# Substitutions in a minibinder against thioredoxin-dependent peroxiredoxin

The target is thioredoxin-dependent peroxiredoxin: MVEVGKKAPDFVLPDADGRQVSLSDFLGKNVVLYFYPKDNTPGCTKEAVAFRDSIKTIEDKNAVVIGISLDDEASHRKFIEKYSLPFVLLSDKEAKVSTEYGVYKEKNMYGKKKMGIERSTFIIDSKGIVRKIFRKVKVDGHVDQVLKALDEIKEGV

Starting minibinder: NRNMLYYAYMNRLGMLMDEQKVSEGRRKRFRREYVRLFRRYEAGKITRAEYEREARRILRRVQ

Predicted complex (target, then binder):
């Protein structure tokens, strides 16, 4: 169970180049870990571009961005290239990490119930501790919420 | 660790290619060049210092 004040569960997932990447690889940096439904959809594109446009500010707050979706590596490669995304996208094809983080849920799609990712963001500090959880994220204004949460970590240091 | 190092330079490369409006074809070539460089470092064929020097040379060639 992922909770504020607890260590975020570690994982190993492939990036767009097939590299095996773990959450613990980024100890020493704050992590903006966000889960999104699907590459190249309007909302997911808007969210990724908003993180891209703020990436320098995020990095100045000693943070990196990691995105997770169920899309495969090739899809992520195309998404990164199309929108010049300057951060990590990881493929959770079996939804194992998404399930562990409690974001892989039943969704109602066109009268059918299907499993999918509920848009969510976890703010994890440099020691791997969950500091903030955003669930059912609305993309508009979300990056500003993330920046504020990062500032709250920095103030507590 | 190696993944943090990998992304530090990969992300800088991407940002610079955006700033310089590098064509799609040139972006793919710079990325491939960087990936090959990092693989040589991972395989122990070059030192960390050699890797970082060459990574910075790639960044300069974008500018």
């Amino acid at each position: 169970m992922v909770e504020v004040g607890k260590k975020a569960p570690d994982f190993v997932l492939p990036d767009a180049d097939g590299r095996q990447v773990s959450l613990s690889d980024f100890l020493g940096k704050n992590v903006v870990l966000y889960f999104y439904p699907k590459d190249n959809t309007p909302g997911c594109t808007k969210e990724a571009v908003a993180f891209r446009d703020s990436i320098k500010t995020i990095e100045d707050k000693n943070a990196v961005v990691i995105g997770i979706s169920l899309d495969d590596e090739a899809s992520h490669r195309k998404f990164i290239e199309k929108y010049s995304l300057p951060f990590v996208l990881l493929s959770d094809k079996e939804a194992k990490v998404s399930t562990e983080y409690g974001v892989y849920k039943e969704k109602n799609m066109y009268g059918k119930k299907k499993m999918g990712i509920e848009r969510s963001t976890f703010i994890i500090d440099s020691k791997g501790i969950v500091r903030k959880i955003f669930r059912k994220v609305k993309v508009d204004g979300h990056v500003d919420q993330v920046l504020k949460a990062l500032d709250e970590i920095k103030e507590g240091v | 660790n190696r993944n943090m190092l990998y992304y530090a330079y990969m992300n800088r490369l991407g940002m610079l290619m955006d700033e310089q409006k590098v064509s799609e074809g040139r972006r793919k070539r710079f990325r491939r060049e960087y990936v090959r460089l990092f693989r040589r470092y991972e395989a122990g064929k070059i030192t960390r210092a050699e890797y970082e020097r060459e990574a910075r040379r790639i960044l300069r060639r974008v500018q």

Every structure and binding outcome described here is predicted by computation rather than measured.

## N11L

Asn11, in the binder's first helix, rests on target Pro86 and hydrogen-bonds to its backbone. The binder bearing N11L is predicted to stick far better than the starting design, and becomes the working design. Leu11 lies against target Phe87, while binder Asp18 trades a hydrogen bond with target Ser84 for a salt bridge to Arg52, close to Asp53. Both the hydrophobic contact and the new charge pair may contribute.

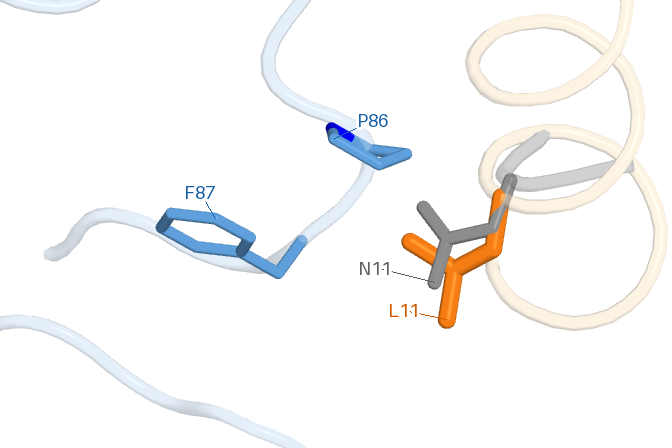
N11L beside target Pro86 and Phe87, with the old side chain gray, the new one orange and target residues blue. In every panel, a dashed line is a polar contact in that particular model; a bond that most other predictions lack is treated as absent in the text.

## L11F, R29K and F30Y

Binder Leu11 touches target Phe87; Arg29 and Phe30, in the binder's second helix, have no lasting contacts. With these substitutions, the modelled interaction is severely undermined. Phe11 spreads over target Pro86, Phe87 and Val88, but binder Met15 leaves target Ile55 and binder Asp18 leaves target Arg52. The bulky ring may displace the helix, although its effect is not isolated.

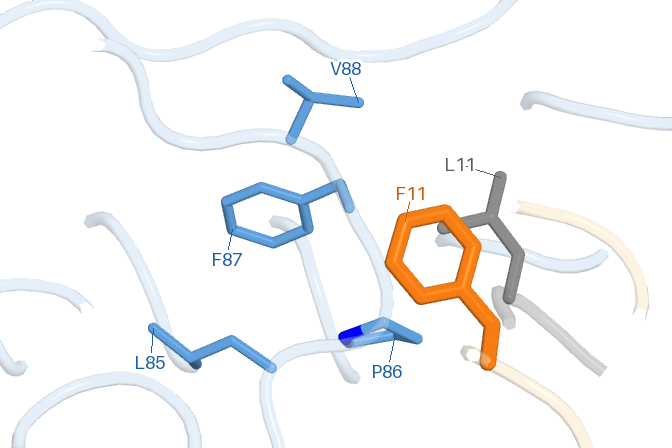
L11F with target Leu85, Pro86, Phe87 and Val88.

## V35L

Val35, in the binder's second helix, sits against target Asp17. Put simply, V35L is expected to make this binder stick much less tightly. Leu35 still touches Asp17, but binder Arg31 approaches the like-charged target Arg77, and binder Asp18 loses its bridge to target Arg52. The longer side chain may shift how the whole binder sits.

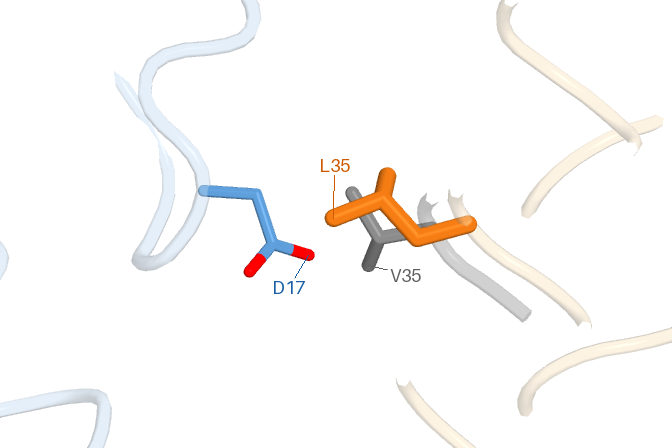
V35L beside target Asp17.

## N1K, K28Y and V35K

The binder's terminal Asn1 hydrogen-bonds to the backbone of target Asp25, while its second-helix Lys28 and Val35 touch target Glu81 and Asp17, respectively. In the predictions, this variant seems to bind far less strongly than the working design. Lys1 only grazes Asp25, and Tyr28 has no stable partner. Lys35 forms a salt bridge with Asp17 but lies near target Arg77, so repulsion may add to the cost of the lost contacts.

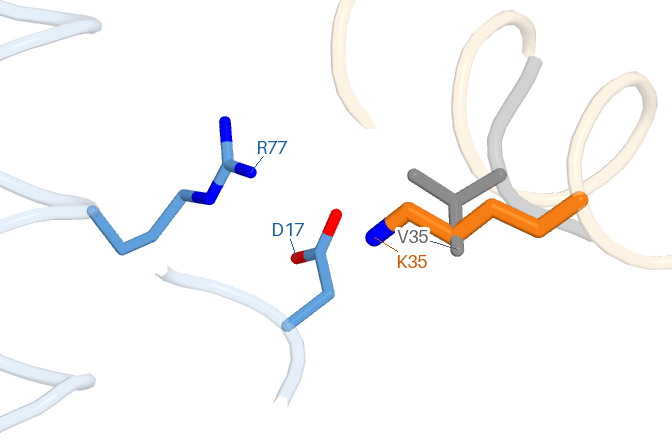
V35K with target Asp17 and Arg77.

## E42D

Glu42, in the binder's second helix, forms a salt bridge with target Arg19. In this binder, E42D sharply reduces predicted binding. The bridge survives, but binder Tyr7, Leu11 and Met15 lose contact with target Val21, Phe87 and Pro86, respectively. Keeping the bridge with a shorter side chain perhaps pulls the first helix off its hydrophobic footing.

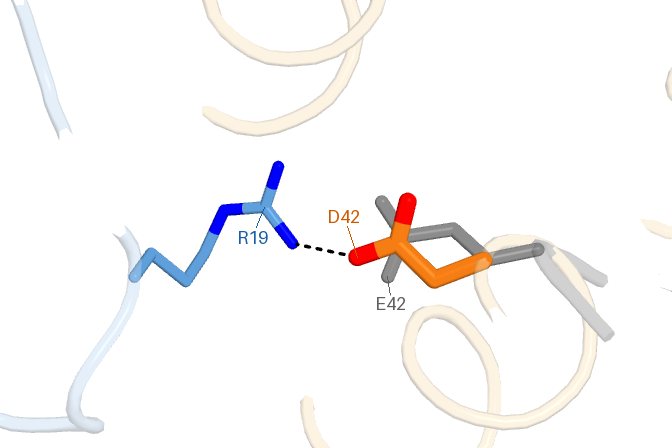
E42D beside target Arg19.

## K28Q

Binder Lys28 lies against target Glu81. The binder bearing K28Q is computed to stick far worse than the working design. Gln28 keeps that contact, but binder Glu24 and Asp18 part from target Lys82 and Arg52, respectively. Losing a positive charge near Glu81 could matter, though the local contacts do not explain so large a drop.

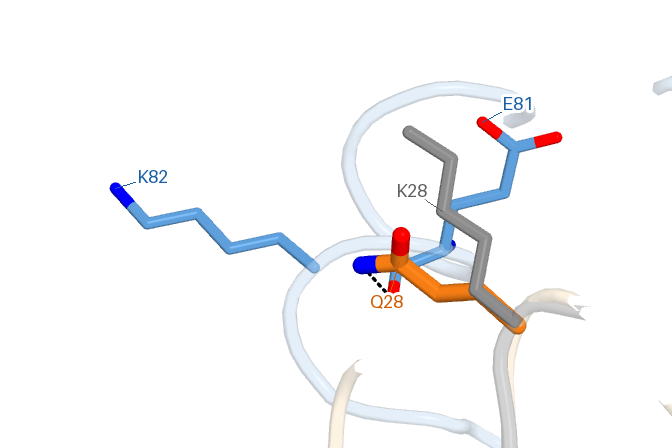
K28Q with target Glu81 and Lys82, the old binder superimposed on the new pose.

## D18H

Asp18, in the binder's first helix, pairs with target Arg52 and makes a backbone hydrogen bond to target Ser84, but sits near the negative target Asp53. Due to D18H, the predicted interaction is reinforced, and this variant becomes the working design. His18 hydrogen-bonds to Arg52 and rests against both it and Ser84. Histidine probably suits this mixed-charge patch because it engages the arginine without repelling the aspartate.

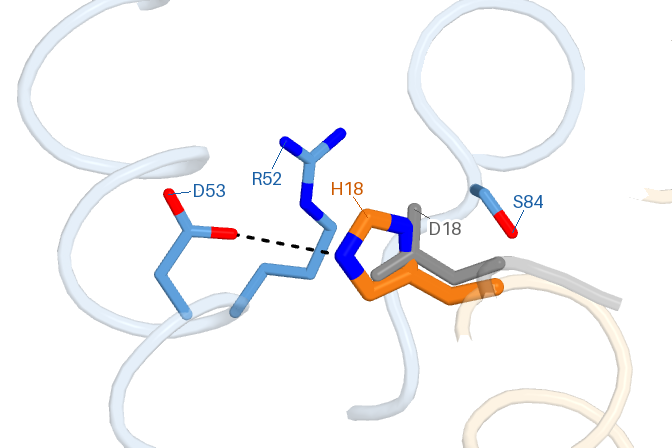
D18H with target Arg52, Asp53 and Ser84.

## N3H

Asn3, early in the binder's first helix, hydrogen-bonds to target Arg19, Asp25 and the Gln20 backbone. In short, N3H makes the modelled binder stick much less tightly. His3 keeps the bonds to Gln20 and Asp25 but loses Arg19. The compact amide, both donor and acceptor, likely fits this network better than a ring does.

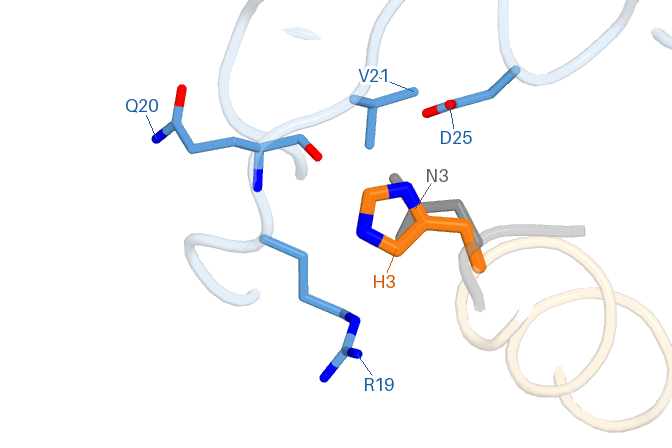
N3H with target Arg19, Gln20, Val21 and Asp25.

## E19I

Glu19, late in the binder's first helix, forms a salt bridge with target Lys56. The E19I variant appears, by computation, to bind far less strongly than the working design. It cannot be placed reliably on the target, so its contacts offer no explanation. A hydrophobic, β-branched residue may be a poor fit for this end of the helix.

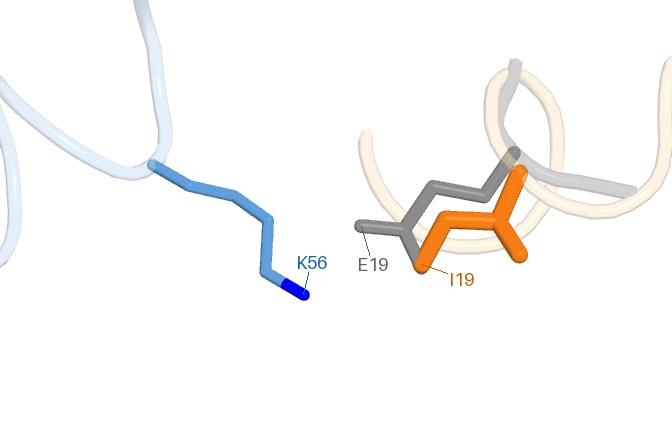
E19I near target Lys56, the variant superimposed on the earlier design's pose.

## Y6E, R31N and E42Y

Binder Tyr6, in the first helix, and Glu42 both engage target Arg19. Binder Arg31, in the second helix, pairs with target Asp17 and touches Ile80. Together, these substitutions greatly reduce predicted binding, and no dependable binding arrangement emerges. Removing salt bridges along with an aromatic contact is a plausible cause, but no single substitution can be blamed.

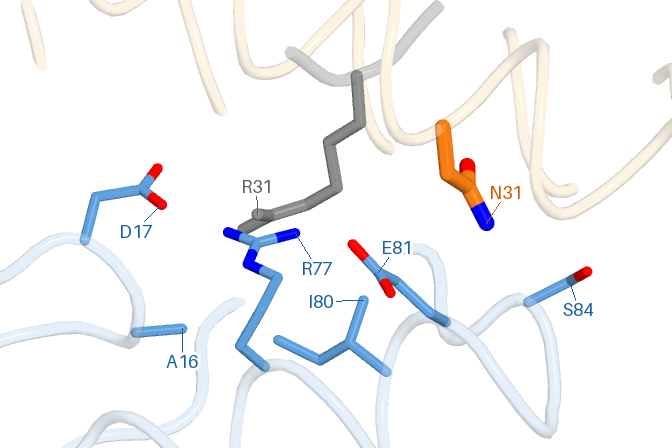
R31N with nearby target residues, including Asp17, Arg77 and Ile80.

## M15A

Met15, in the binder's first helix, reaches target Ile55, Lys56 and Pro86. The binder bearing M15A is predicted to stick about as well as the working design, which keeps Met15. Ala15 only brushes Ile55 and Pro86, while binder Gly14 gains a backbone hydrogen bond to target Ser84 and binder Glu24 meets target Lys82. Either these contacts compensate or the methionine contributes little.

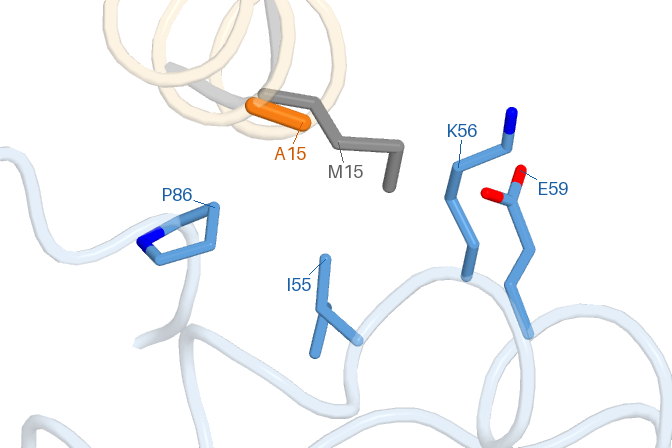
M15A with target Ile55, Lys56, Glu59 and Pro86.

## E19K

This substitution reverses the charge of binder Glu19, the partner of target Lys56. With E19K, the computed interaction is essentially undisturbed, and the working design is unchanged. Lys19 makes no persistent contact. The salt bridge thus looks dispensable, suggesting that E19I suffers from the isoleucine itself.

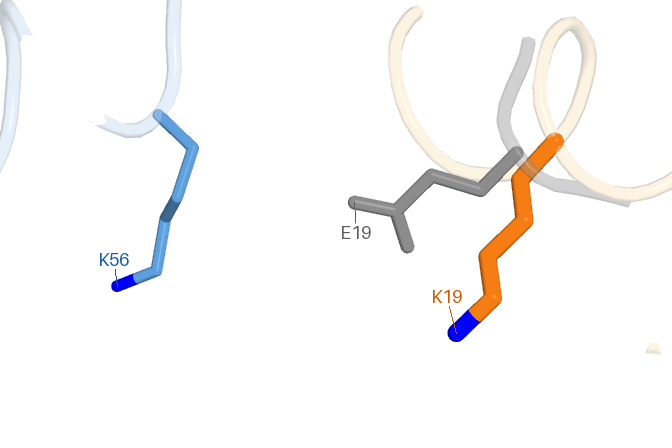
E19K beside target Lys56.

## L11P, E24D and K28R

Binder Leu11 touches target Phe87. In the binder's second helix, Glu24 skims target Glu81 and Lys82, and Lys28 rests on Glu81. Simply put, these substitutions are predicted to make the binder stick much less tightly. Pro11 contacts target Glu59 instead, Asp24 has no regular partner, and Arg28 stays on Glu81. Proline lacks the backbone hydrogen that a helix relies on, making it the likeliest cause, though it is not tested alone.

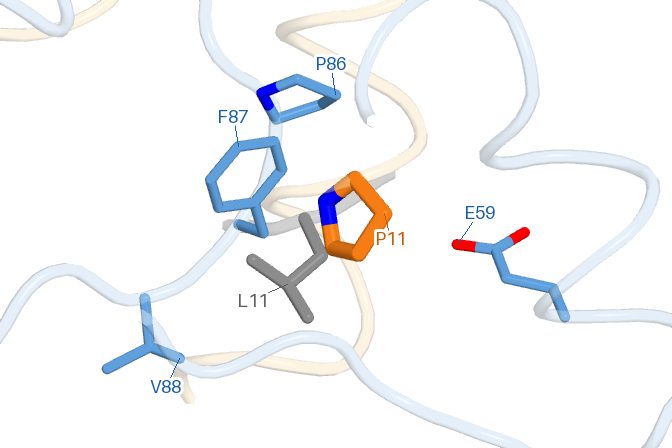
L11P with target Glu59, Pro86, Phe87 and Val88.

## Y6W, K28R and R31P

Binder Tyr6 lies on target Arg19, binder Lys28 on target Glu81, and binder Arg31 engages target Asp17 and Ile80. The modelling suggests that this variant binds far less strongly than the working design. Its position on the target is uncertain. Pro31 cannot form the salt bridge and may distort the second helix, but the other substitutions could also contribute.

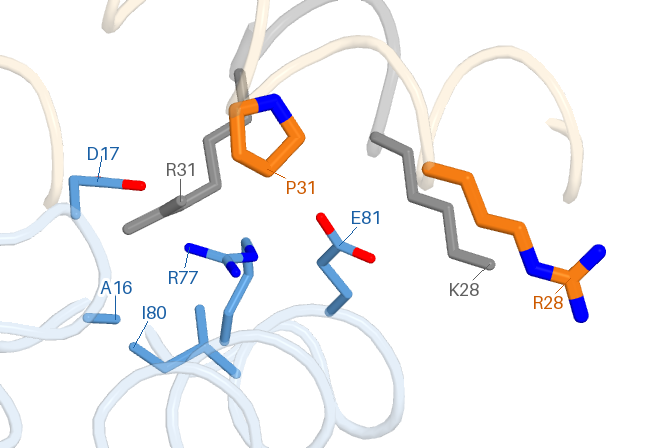
R31P and K28R with target residues including Asp17, Ile80 and Glu81.

## R2Q, R12G and K28H

Arg2, in the binder's opening loop, grazes target Arg19. Binder Arg12, in the first helix, pairs with target Glu59, and binder Lys28 touches target Glu81. In this binder, the combination does not appreciably alter predicted binding, and it is not carried forward. Gln2 remains peripheral, Gly12 loses the salt bridge, and His28 adds a hydrogen bond to Glu81. That bond may offset the loss, and position 28 apparently need not be lysine.

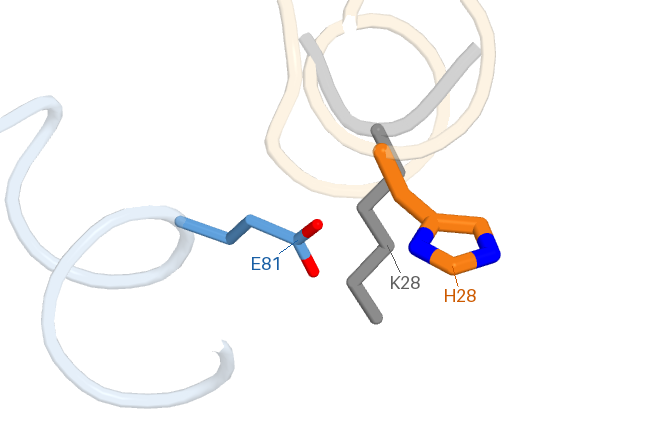
K28H beside target Glu81.

## H18R, R31Y and E42D

Binder His18 hydrogen-bonds to target Arg52, while binder Arg31 and Glu42 pair with target Asp17 and Arg19, respectively. The binder bearing these substitutions is expected to stick far worse than the working design. Arg18 bridges to target Asp53 but crowds the positive Arg52. Tyr31 lies on target Ile80 and Glu81 without the Asp17 bridge, and Asp42 retains Arg19. Each could contribute, and E42D is already unfavorable alone.

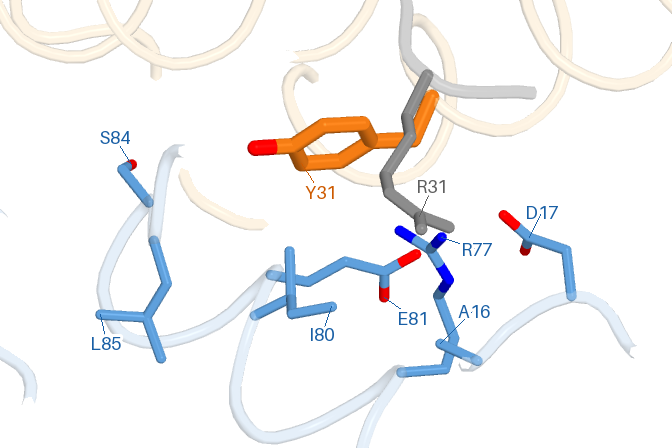
R31Y with target residues including Asp17, Ile80 and Glu81.

## L11N, G14S and S23P

In the binder's first helix, Leu11 touches target Phe87 and Gly14 scarcely reaches target Ser84 and Pro86. Ser23, in the binder's following loop, has no lasting contact. Due to these substitutions, the modelled interaction is reinforced, and all three enter the working design.

The restored Asn11 rests on Pro86 and hydrogen-bonds to the Phe87 backbone. Ser14 also touches Pro86, bonds through its own backbone to Ser84, and bonds to the backbone of target Leu85. Binder Tyr7 shifts from target Val21 and Phe26 toward Asp15. Small polar side chains probably suit this accessible stretch of target backbone, and Pro23 may stiffen the binder's loop, but their effects cannot be separated.

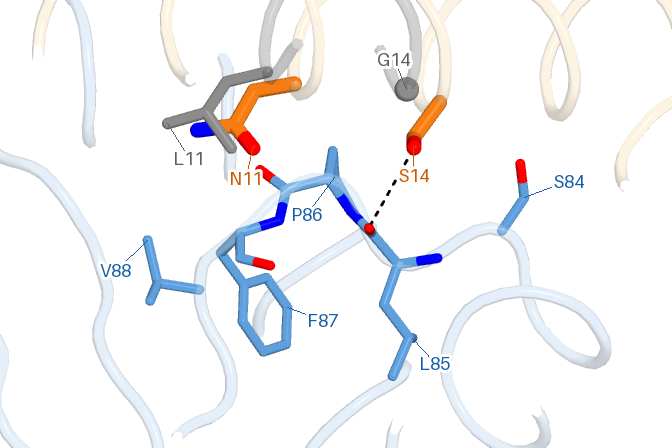
L11N and G14S with target Ser84 through Val88.

## R2A, S14N and H18F

Binder Arg2 brushes target Arg19, binder Ser14 engages target Ser84 through Pro86, and binder His18 hydrogen-bonds to target Arg52. Put simply, these substitutions leave the binder sticking about as before in the predictions, and they are not adopted. Ala2 stays peripheral. Asn14 lies along the same target loop, keeping the Ser84 bond but losing the one to Leu85, and Phe18 rests on Arg52 without a hydrogen bond. Close packing may make up for the missing bonds.

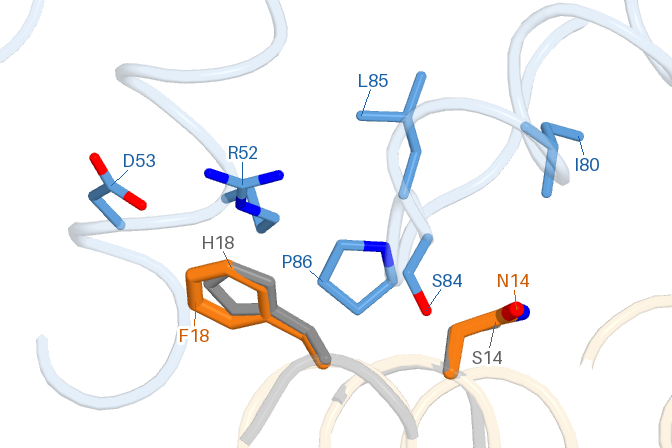
S14N and H18F with target residues including Arg52, Ser84, Leu85 and Pro86.

## The design with G14S, D18H and S23P

The best design overall differs from the start by G14S, D18H and S23P, with position 11 back at asparagine. It is predicted to bind far better than the starting minibinder, through a confidently modelled interface.

Final sequence: NRNMLYYAYMNRLSMLMHEQKVPEGRRKRFRREYVRLFRRYEAGKITRAEYEREARRILRRVQ

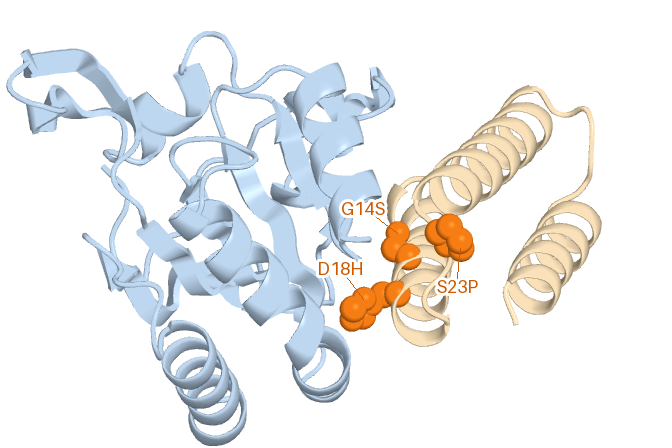
The final complex, with the target pale blue, the binder pale orange and side chains that differ from the start as orange spheres.

## What the predictions favor

Around target Arg19 and Asp25, the predictions favor precise size and reach: a small amide at binder position 3 and the full length of glutamate at 42. The binder's aromatic Tyr6 and Phe38 lie against Arg19, its Tyr7 engages target Asp15 and Val88, and its Arg31 pairs with target Asp17, although none of these is tested alone.

Along target Ser84 to Phe87, the predictions favor leucine at binder position 11 or, better still, Asn11 together with Ser14 and Pro23. Beside target Arg52 and Asp53, an uncharged ring seems to suit binder position 18. Near target Glu81, binder position 28 does well with lysine, and histidine is tolerated in combination. Binder Met15 can shrink to alanine, and Glu19 can become lysine.

The predictions argue against binder His3, Ile19, Gln28, Leu35 and Asp42, each costly by itself. Variants with proline inside a helix, phenylalanine at 11, a replacement for Arg31, or a new positive charge near target Arg52 or Arg77 also fare poorly, though other changes accompany these features.